The binder covers a surface of helix, strand and loop on its target, a DUF3016 domain-containing protein from Acetobacteraceae. It is a 73-residue minibinder with one helix and four strands. All structures and binding effects described here come from prediction rather than experiment.

Target sequence: MAVRLLRRMAPLAAAGLLLPSAPALAGVSVDFADPARFTDARLDGGGGARPDAPELLAIRRHLEALGARLPPGTALRVTVLDIDLAGRREPWRIDNPDLRVMTQATWPRIRLRYALVRPGGYPTDHPGHHPGEAPAVAEESVSDMAYLARARMARAGDRLWFEKAMLDDWFRQRFLR

Starting binder: DLFLEKAVKEFFKDNKGQKITIIKAEQKGDYAFISVLVVDDDDPKGENYLIINLKKDLKTGEIEVLAVKQKHK

A model of the two together, with the target as the first chain:
Amino acid sequence: MAVRLLRRMAPLAAAGLLLPSAPALAGVSVDFADPARFTDARLDGGGGARPDAPELLAIRRHLEALGARLPPGTALRVTVLDIDLAGRREPWRIDNPDLRVMTQATWPRIRLRYALVRPGGYPTDHPGHHPGEAPAVAEESVSDMAYLARARMARAGDRLWFEKAMLDDWFRQRFLR
Amino acid sequence: DLFLEKAVKEFFKDNKGQKITIIKAEQKGDYAFISVLVVDDDDPKGENYLIINLKKDLKTGEIEVLAVKQKHK
């Protein structure tokens, strides 16, 4: 007669609810995906960038500052996928190898992905929770072929003023109307 | 020259918090070259040298930017 051993294991309910920090009431967060592979992300013409490069910090800070213009409770997450700064170094110029030259052919380009999230998702009865506004997730190549014509409207001499002006226009068009 | 004055005003009209030094401004016919040093009040040791190449559009009188050369220290 075979001995039957029936063992029941009680399920262990791990009821650990780890709540993440509440998202910011309004804000932009910025990450850089593999900046060492970026096309031209350094003003000195080094190509890709370290994560702590001044150019990356300037772009992040600028985008984060734009977050104050978002409606309360709105979060925008931006992932920068590539940076091709305005202009080009001309290292063959022995007398001025450090100059960066901006021409009609060297317009700025930034490839990015973003996700726009409103708290509550799809509210039915409040203006801040518009039905039919799903979180936007998109990948775009942001560029400004007219950047030299717009130079008079930017804060001239600012580090990356062309890129900052381009991002201001893009941000307004996508998130502010 | 009114062209050079207009160009300088257009490029630096929103320069609050910056010290602008015009190093050289030259005009040859319809072309102008403006060399400037820009120092941001928030970074007084940083210097941004610009050379701005401009052309006056004969049809509109507007200023066209042909090129900008930049060296940031």

Each round makes substitutions in the parent, the best binder so far, and is compared with it. Substitutions arrive together, so the explanations are inferences.

## Round 1

Problem: What follows from changing aspartate 14 to glutamate, valine 65 to threonine and lysine 69 to leucine?

Solution: Computed binding goes up, and all three substitutions carry forward. On the binder's fourth strand, Leu69 keeps lysine's packing against target Leu99 and Val101 without placing a positive charge near target Arg93, probably relieving repulsion. Nearby Thr65 adds contact with target Ala151, and the longer loop residue Glu14 reaches target Ala154.

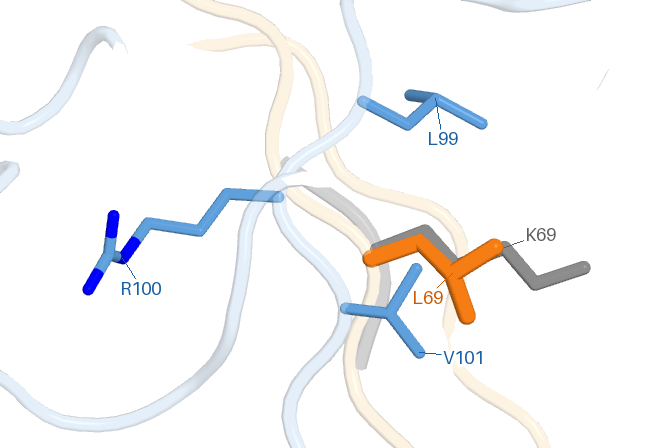
Lysine 69 to leucine beside target Leu99, Arg100 and Val101, with the old side chain gray, the new orange and the target blue. Dashes in these pictures mark polar contacts in a single prediction; the text follows the consensus of the predictions, so the two can differ.

## Round 2

Problem: How does the binder fare with glutamate 10 to aspartate, phenylalanine 11 to tyrosine and isoleucine 63 to valine?

Solution: It is inferior by the score, so the parent stays. In the binder's helix, the ring at 11 shifts from target Ala151 to Arg152. Val63 gains a backbone hydrogen bond to Arg152, but the binder's Glu14 and Asn15 lose their packing on target Ala154, suggesting a disturbed loop.

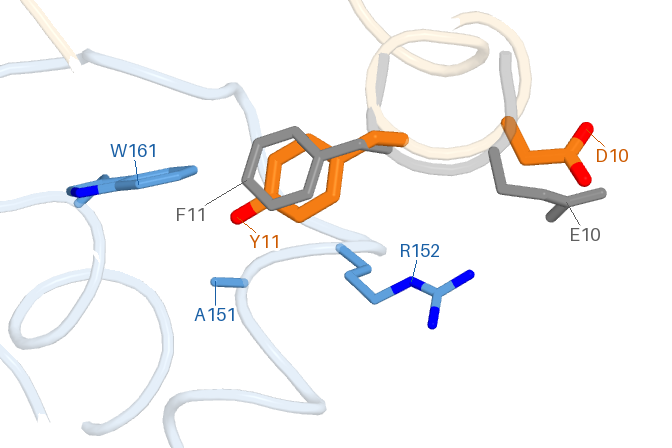
Phenylalanine 11 to tyrosine and glutamate 10 to aspartate, with target Ala151, Arg152 and Trp161.

## Round 3

Problem: What about asparagine 15 to methionine, isoleucine 63 to aspartate and leucine 69 to asparagine?

Solution: The set is predicted to impair binding and is dropped. The binder's Asn15 hydrogen-bonds to the target backbone at Met153 and Ala156, whereas methionine, lacking an amide, only rests against Ala156. Asn69 also loses touch with target Val101.

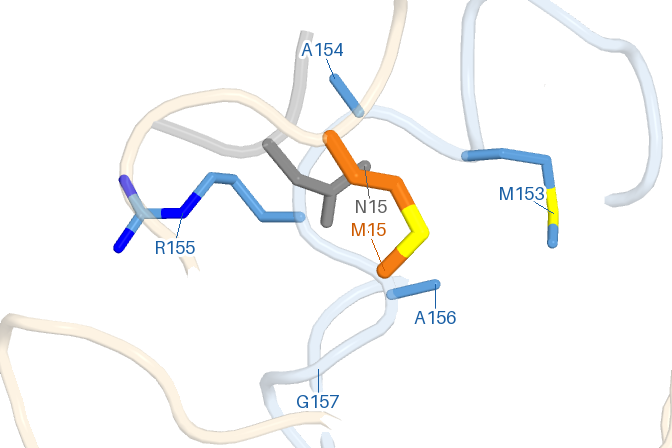
Asparagine 15 to methionine beside target Met153 through Gly157.

## Round 4

Problem: Do glutamate 47 to aspartate, lysine 55 to arginine and leucine 69 to glutamate help or hurt?

Solution: Computed binding rises sharply, making this the parent. Glu69 forms a salt bridge with target Arg93 and still packs against Leu99, though no longer Val101. Charge pairing is a plausible contributor, but Asp47 and Arg55, which make no lasting target contact, could act indirectly.

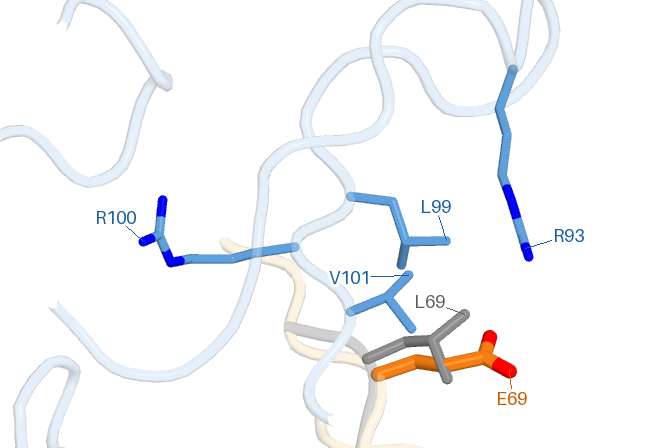
Leucine 69 to glutamate, with target Arg93, Leu99, Arg100 and Val101.

## Round 5

Problem: What is the effect of phenylalanine 12 to glutamate, asparagine 15 to glutamate and valine 68 to methionine?

Solution: They are predicted to be severely damaging and are discarded. The binder's helix loses Phe12's packing on target Arg152, and its loop loses Asn15's hydrogen bonds to the backbone of Arg152 and Ala154. Neither glutamate finds a partner. Met68, on the fourth strand, newly reaches target Phe162, apparently without compensating.

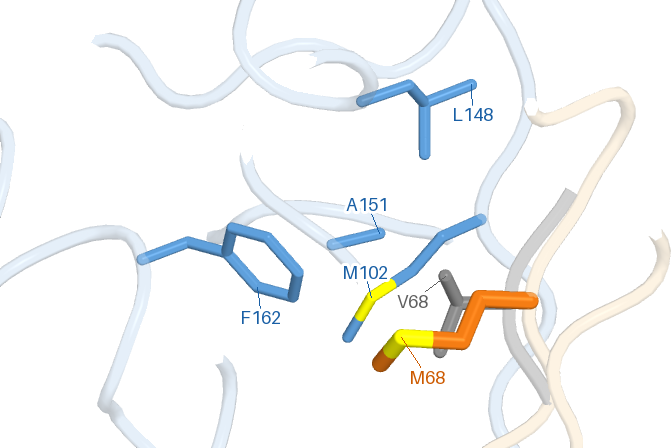
Valine 68 to methionine among target Met102, Leu148, Ala151 and Phe162.

## Round 6

Problem: What happens with tyrosine 49 to phenylalanine, leucine 50 to tryptophan and glutamate 64 to aspartate?

Solution: Computed binding falls steeply, and the parent stands. On the binder's third strand, Leu50 lies against target Ala154 and Ala156. Tryptophan also touches Arg155, but its bulk may crowd this loop. The shorter Asp64 loses glutamate's hydrogen bond to target Gln104.

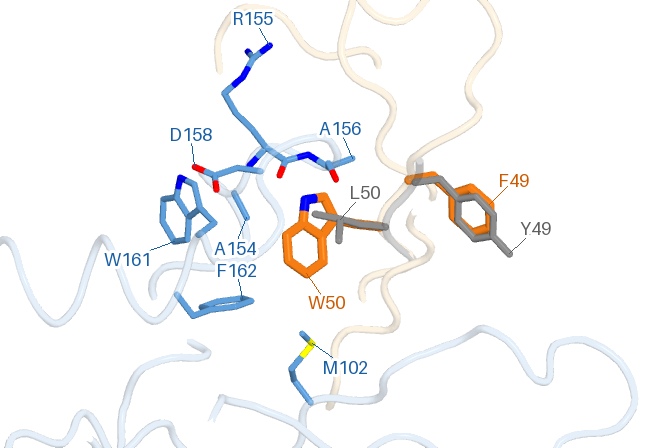
Leucine 50 to tryptophan and tyrosine 49 to phenylalanine, with target residues including Ala154, Arg155 and Ala156.

## Round 7

Problem: Where do aspartate 40 to phenylalanine, tyrosine 49 to phenylalanine and lysine 71 to asparagine lead?

Solution: To a design inferior by the score, which is set aside. Two salt bridges disappear: Asp40, on the binder's second strand, with target Arg155, and Lys71, on the fourth, with target Asp98. New packing, by Phe40 on the target's Ala154 to Ala156 and Phe49 on Leu99, seems a poor exchange.

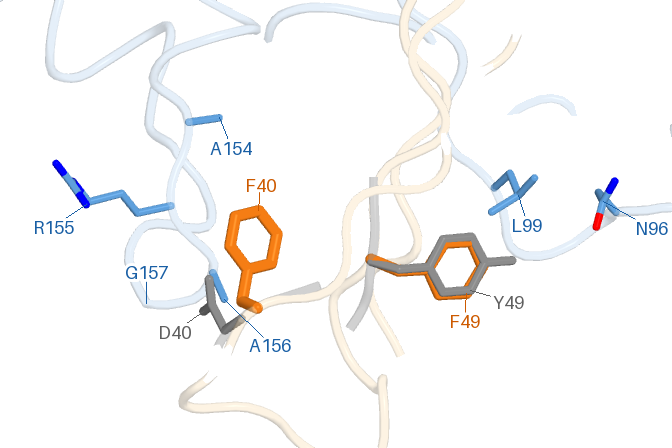
Aspartate 40 and tyrosine 49, each to phenylalanine, with target residues including Leu99 and Arg155.

## Round 8

Problem: How do lysine 56 to leucine, aspartate 57 to asparagine and glutamate 69 to leucine compare with the parent?

Solution: They are predicted to be advantageous and join the parent. Leu69 gives up the salt bridge to target Arg93 but keeps Leu99, which the binder's Tyr49 now also contacts. The bridge is evidently dispensable. Positions 56 and 57, on the third strand, have no stable target contact, and the contacts do not clearly explain the gain.

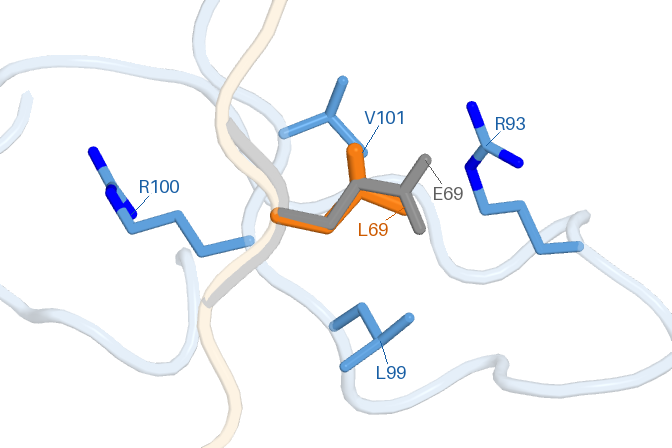
Glutamate 69 to leucine, with target Arg93, Leu99, Arg100 and Val101.

## Round 9

Problem: What comes of asparagine 15 to aspartate, threonine 65 to asparagine and lysine 71 to tyrosine?

Solution: Computed binding goes down, leaving the parent in place. Aspartate matches asparagine in size but cannot donate side-chain hydrogen bonds, which may explain why Asp15 disengages from the target loop. Tyr71 loses the salt bridge to target Asp98, while Asn65 adds a hydrogen bond to the backbone of target Leu148.

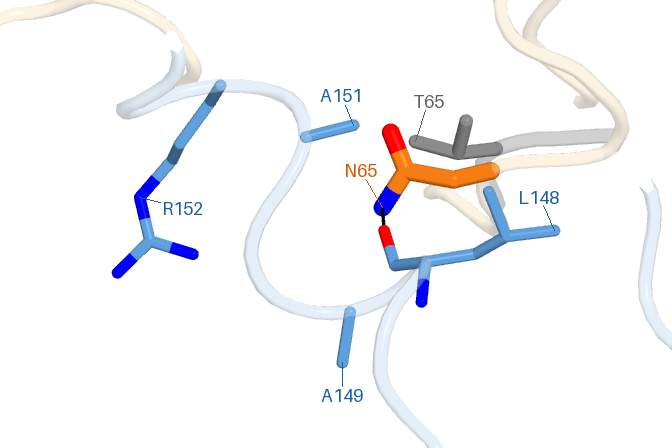
Threonine 65 to asparagine beside target Leu148, Ala149, Ala151 and Arg152.

## Round 10

Problem: What do glutamine 18 to leucine, isoleucine 52 to leucine and lysine 71 to proline do?

Solution: They are predicted to be tolerated, with essentially no change, and the parent is kept. Leu18, on the binder's first strand, loses hydrogen bonds to target Ala154 and Ala156, and Pro71 loses the Asp98 bridge. New hydrogen bonds may compensate: binder Asn15 to target Met153 and Arg155, and Pro71's backbone to target Arg159. Leu52, like isoleucine, contacts target Ala151.

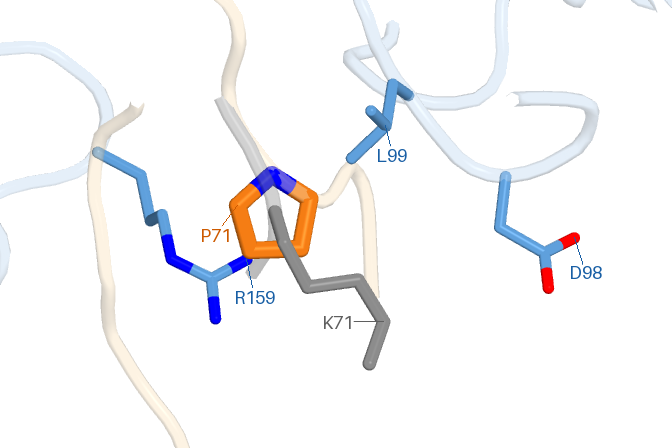
Lysine 71 to proline, with target Asp98, Leu99 and Arg159.

## Round 11

Problem: How are phenylalanine 12 to histidine, glutamate 14 to glycine and asparagine 15 to leucine received?

Solution: The trio is predicted to be harmful and is not kept. The smaller, more polar His12 loses target Arg152, and Gly14 merely grazes target Met153. Leu15 lies against both but cannot reproduce asparagine's hydrogen bonds.

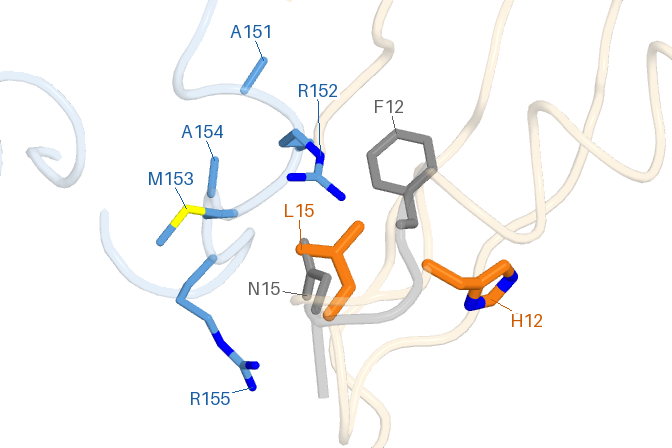
Asparagine 15 to leucine and phenylalanine 12 to histidine beside target Ala151 through Arg155.

## Round 12

Problem: What results from aspartate 40 to isoleucine, valine 68 to alanine and leucine 69 to arginine?

Solution: Computed binding drops, so the parent remains. Ile40 trades the salt bridge with target Arg155 for packing on Ala156 and Gly157. Ala68 keeps its backbone pairing with target Met102 but falls short of Phe162, which valine touches in this parent. Arg69 adds contact with target Val101, yet its charge may suit Arg93's neighborhood poorly.

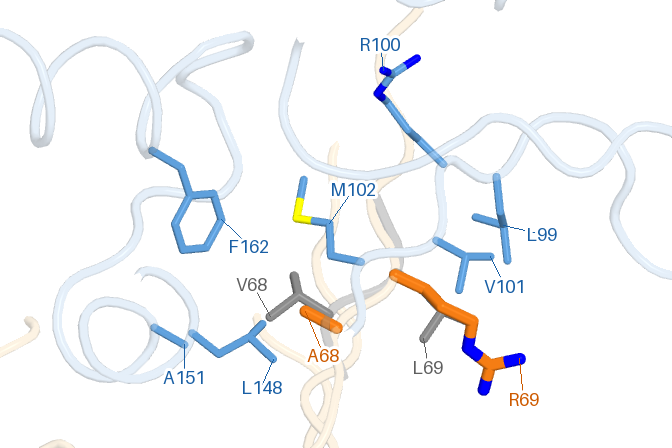
Valine 68 to alanine and leucine 69 to arginine, with target residues including Leu99, Val101, Met102 and Phe162.

## Round 13

Problem: What if the substitutions are glutamine 18 to tryptophan, valine 68 to tryptophan and glutamine 70 to glutamate?

Solution: The design is far inferior by the score and goes no further. Trp18 replaces hydrogen bonds to target Ala154 and Ala156 with packing, and Glu70 loses glutamine's hydrogen bond to the backbone of target Arg159. Trp68 additionally reaches target Ala151 and Ala154, but may be too bulky.

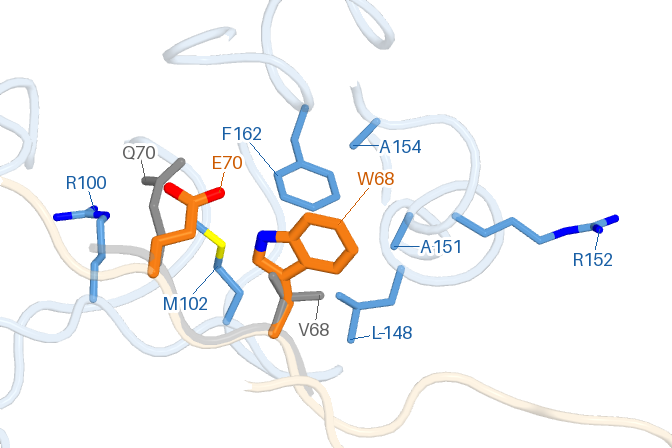
Valine 68 to tryptophan and glutamine 70 to glutamate, with target residues including Arg100, Met102, Ala151 and Phe162.

## Round 14

Problem: Which way do phenylalanine 11 to glutamine, glutamine 18 to glutamate and leucine 50 to tyrosine move the design?

Solution: Computed binding goes down, and none is retained. Gln11 still contacts target Arg152, Glu18 gains a salt bridge to Arg155, and Tyr50 reaches Phe162 and the backbone of Asp158. However, the binder's Glu14 and Asn15 lose target Met153, and Asn15 its bond to Ala154, perhaps because the larger ring displaces the target loop.

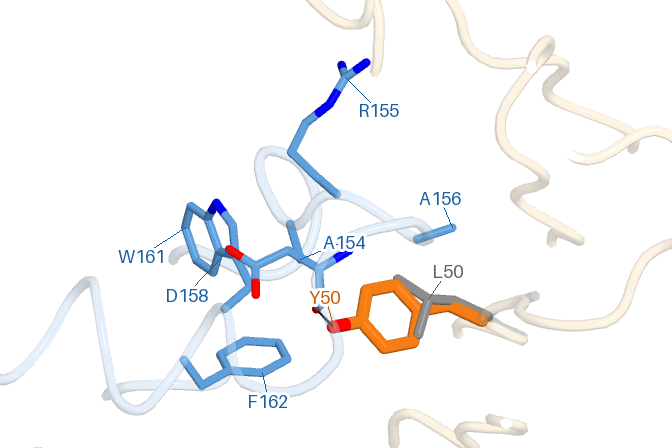
Leucine 50 to tyrosine, with target residues including Ala154, Ala156, Asp158 and Phe162.

## Round 15

Problem: What is the outcome of phenylalanine 12 to glutamine, glutamine 18 to phenylalanine and histidine 72 to glutamine?

Solution: These are predicted to impair binding, and the parent holds. Gln12 loses target Arg152, while Phe18 only brushes the loop that glutamine hydrogen-bonds to. In the binder's tail, Gln72 keeps target Arg159 but loses target Leu43.

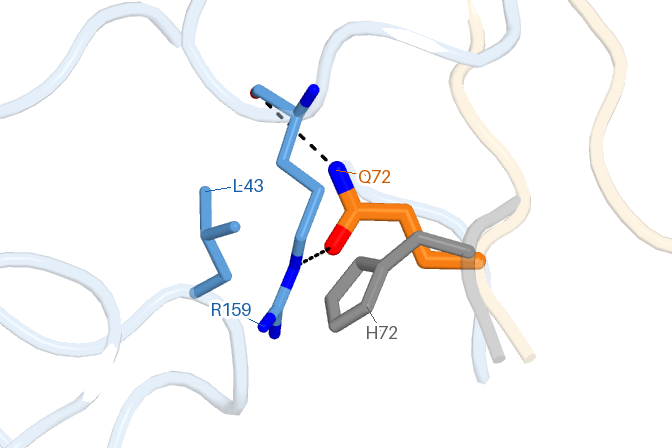
Histidine 72 to glutamine, with target Leu43 and Arg159.

## What the predictions favor

The best design comes from round 8 and is far superior to the start by the score, with a confidently modelled interface.

Final binder: DLFLEKAVKEFFKENKGQKITIIKAEQKGDYAFISVLVVDDDDPKGDNYLIINLRLNLKTGEIETLAVLQKHK

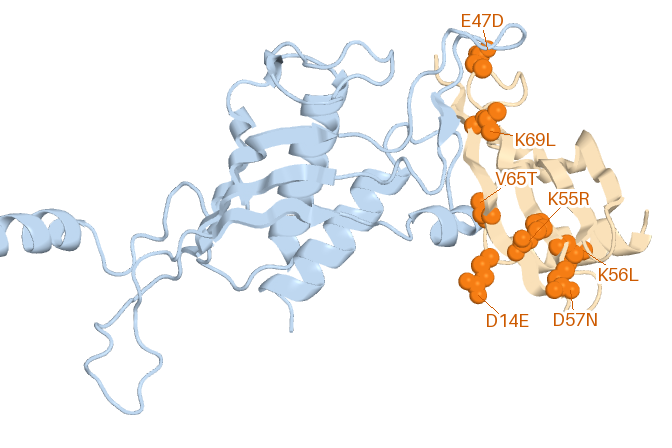
The final complex, with the target pale blue, the binder pale orange and side chains that differ from the start as orange spheres.

The predictions favor a binder whose Val68 and Gln70 pair backbone to backbone with target Met102 and Arg100. They prefer medium-sized aliphatic side chains at binder positions 68 and 50, against target Phe162 and the Ala154–Ala156 loop respectively. Position 69, beside target Leu99 and Arg93, accepts leucine or glutamate, and positive charge appears best avoided.

Along the target's Arg152–Ala156 stretch, the favored binder offers a hydrophobic ring at 12, a hydrogen-bonding asparagine at 15 and an acid at 40 for Arg155. Every set replacing one of these lowers computed binding, though none isolates the cause. Binder Gln18 and Lys71 seem more negotiable. Large aromatics at 18, 50 or 68 are disfavored, even when they touch more of the target.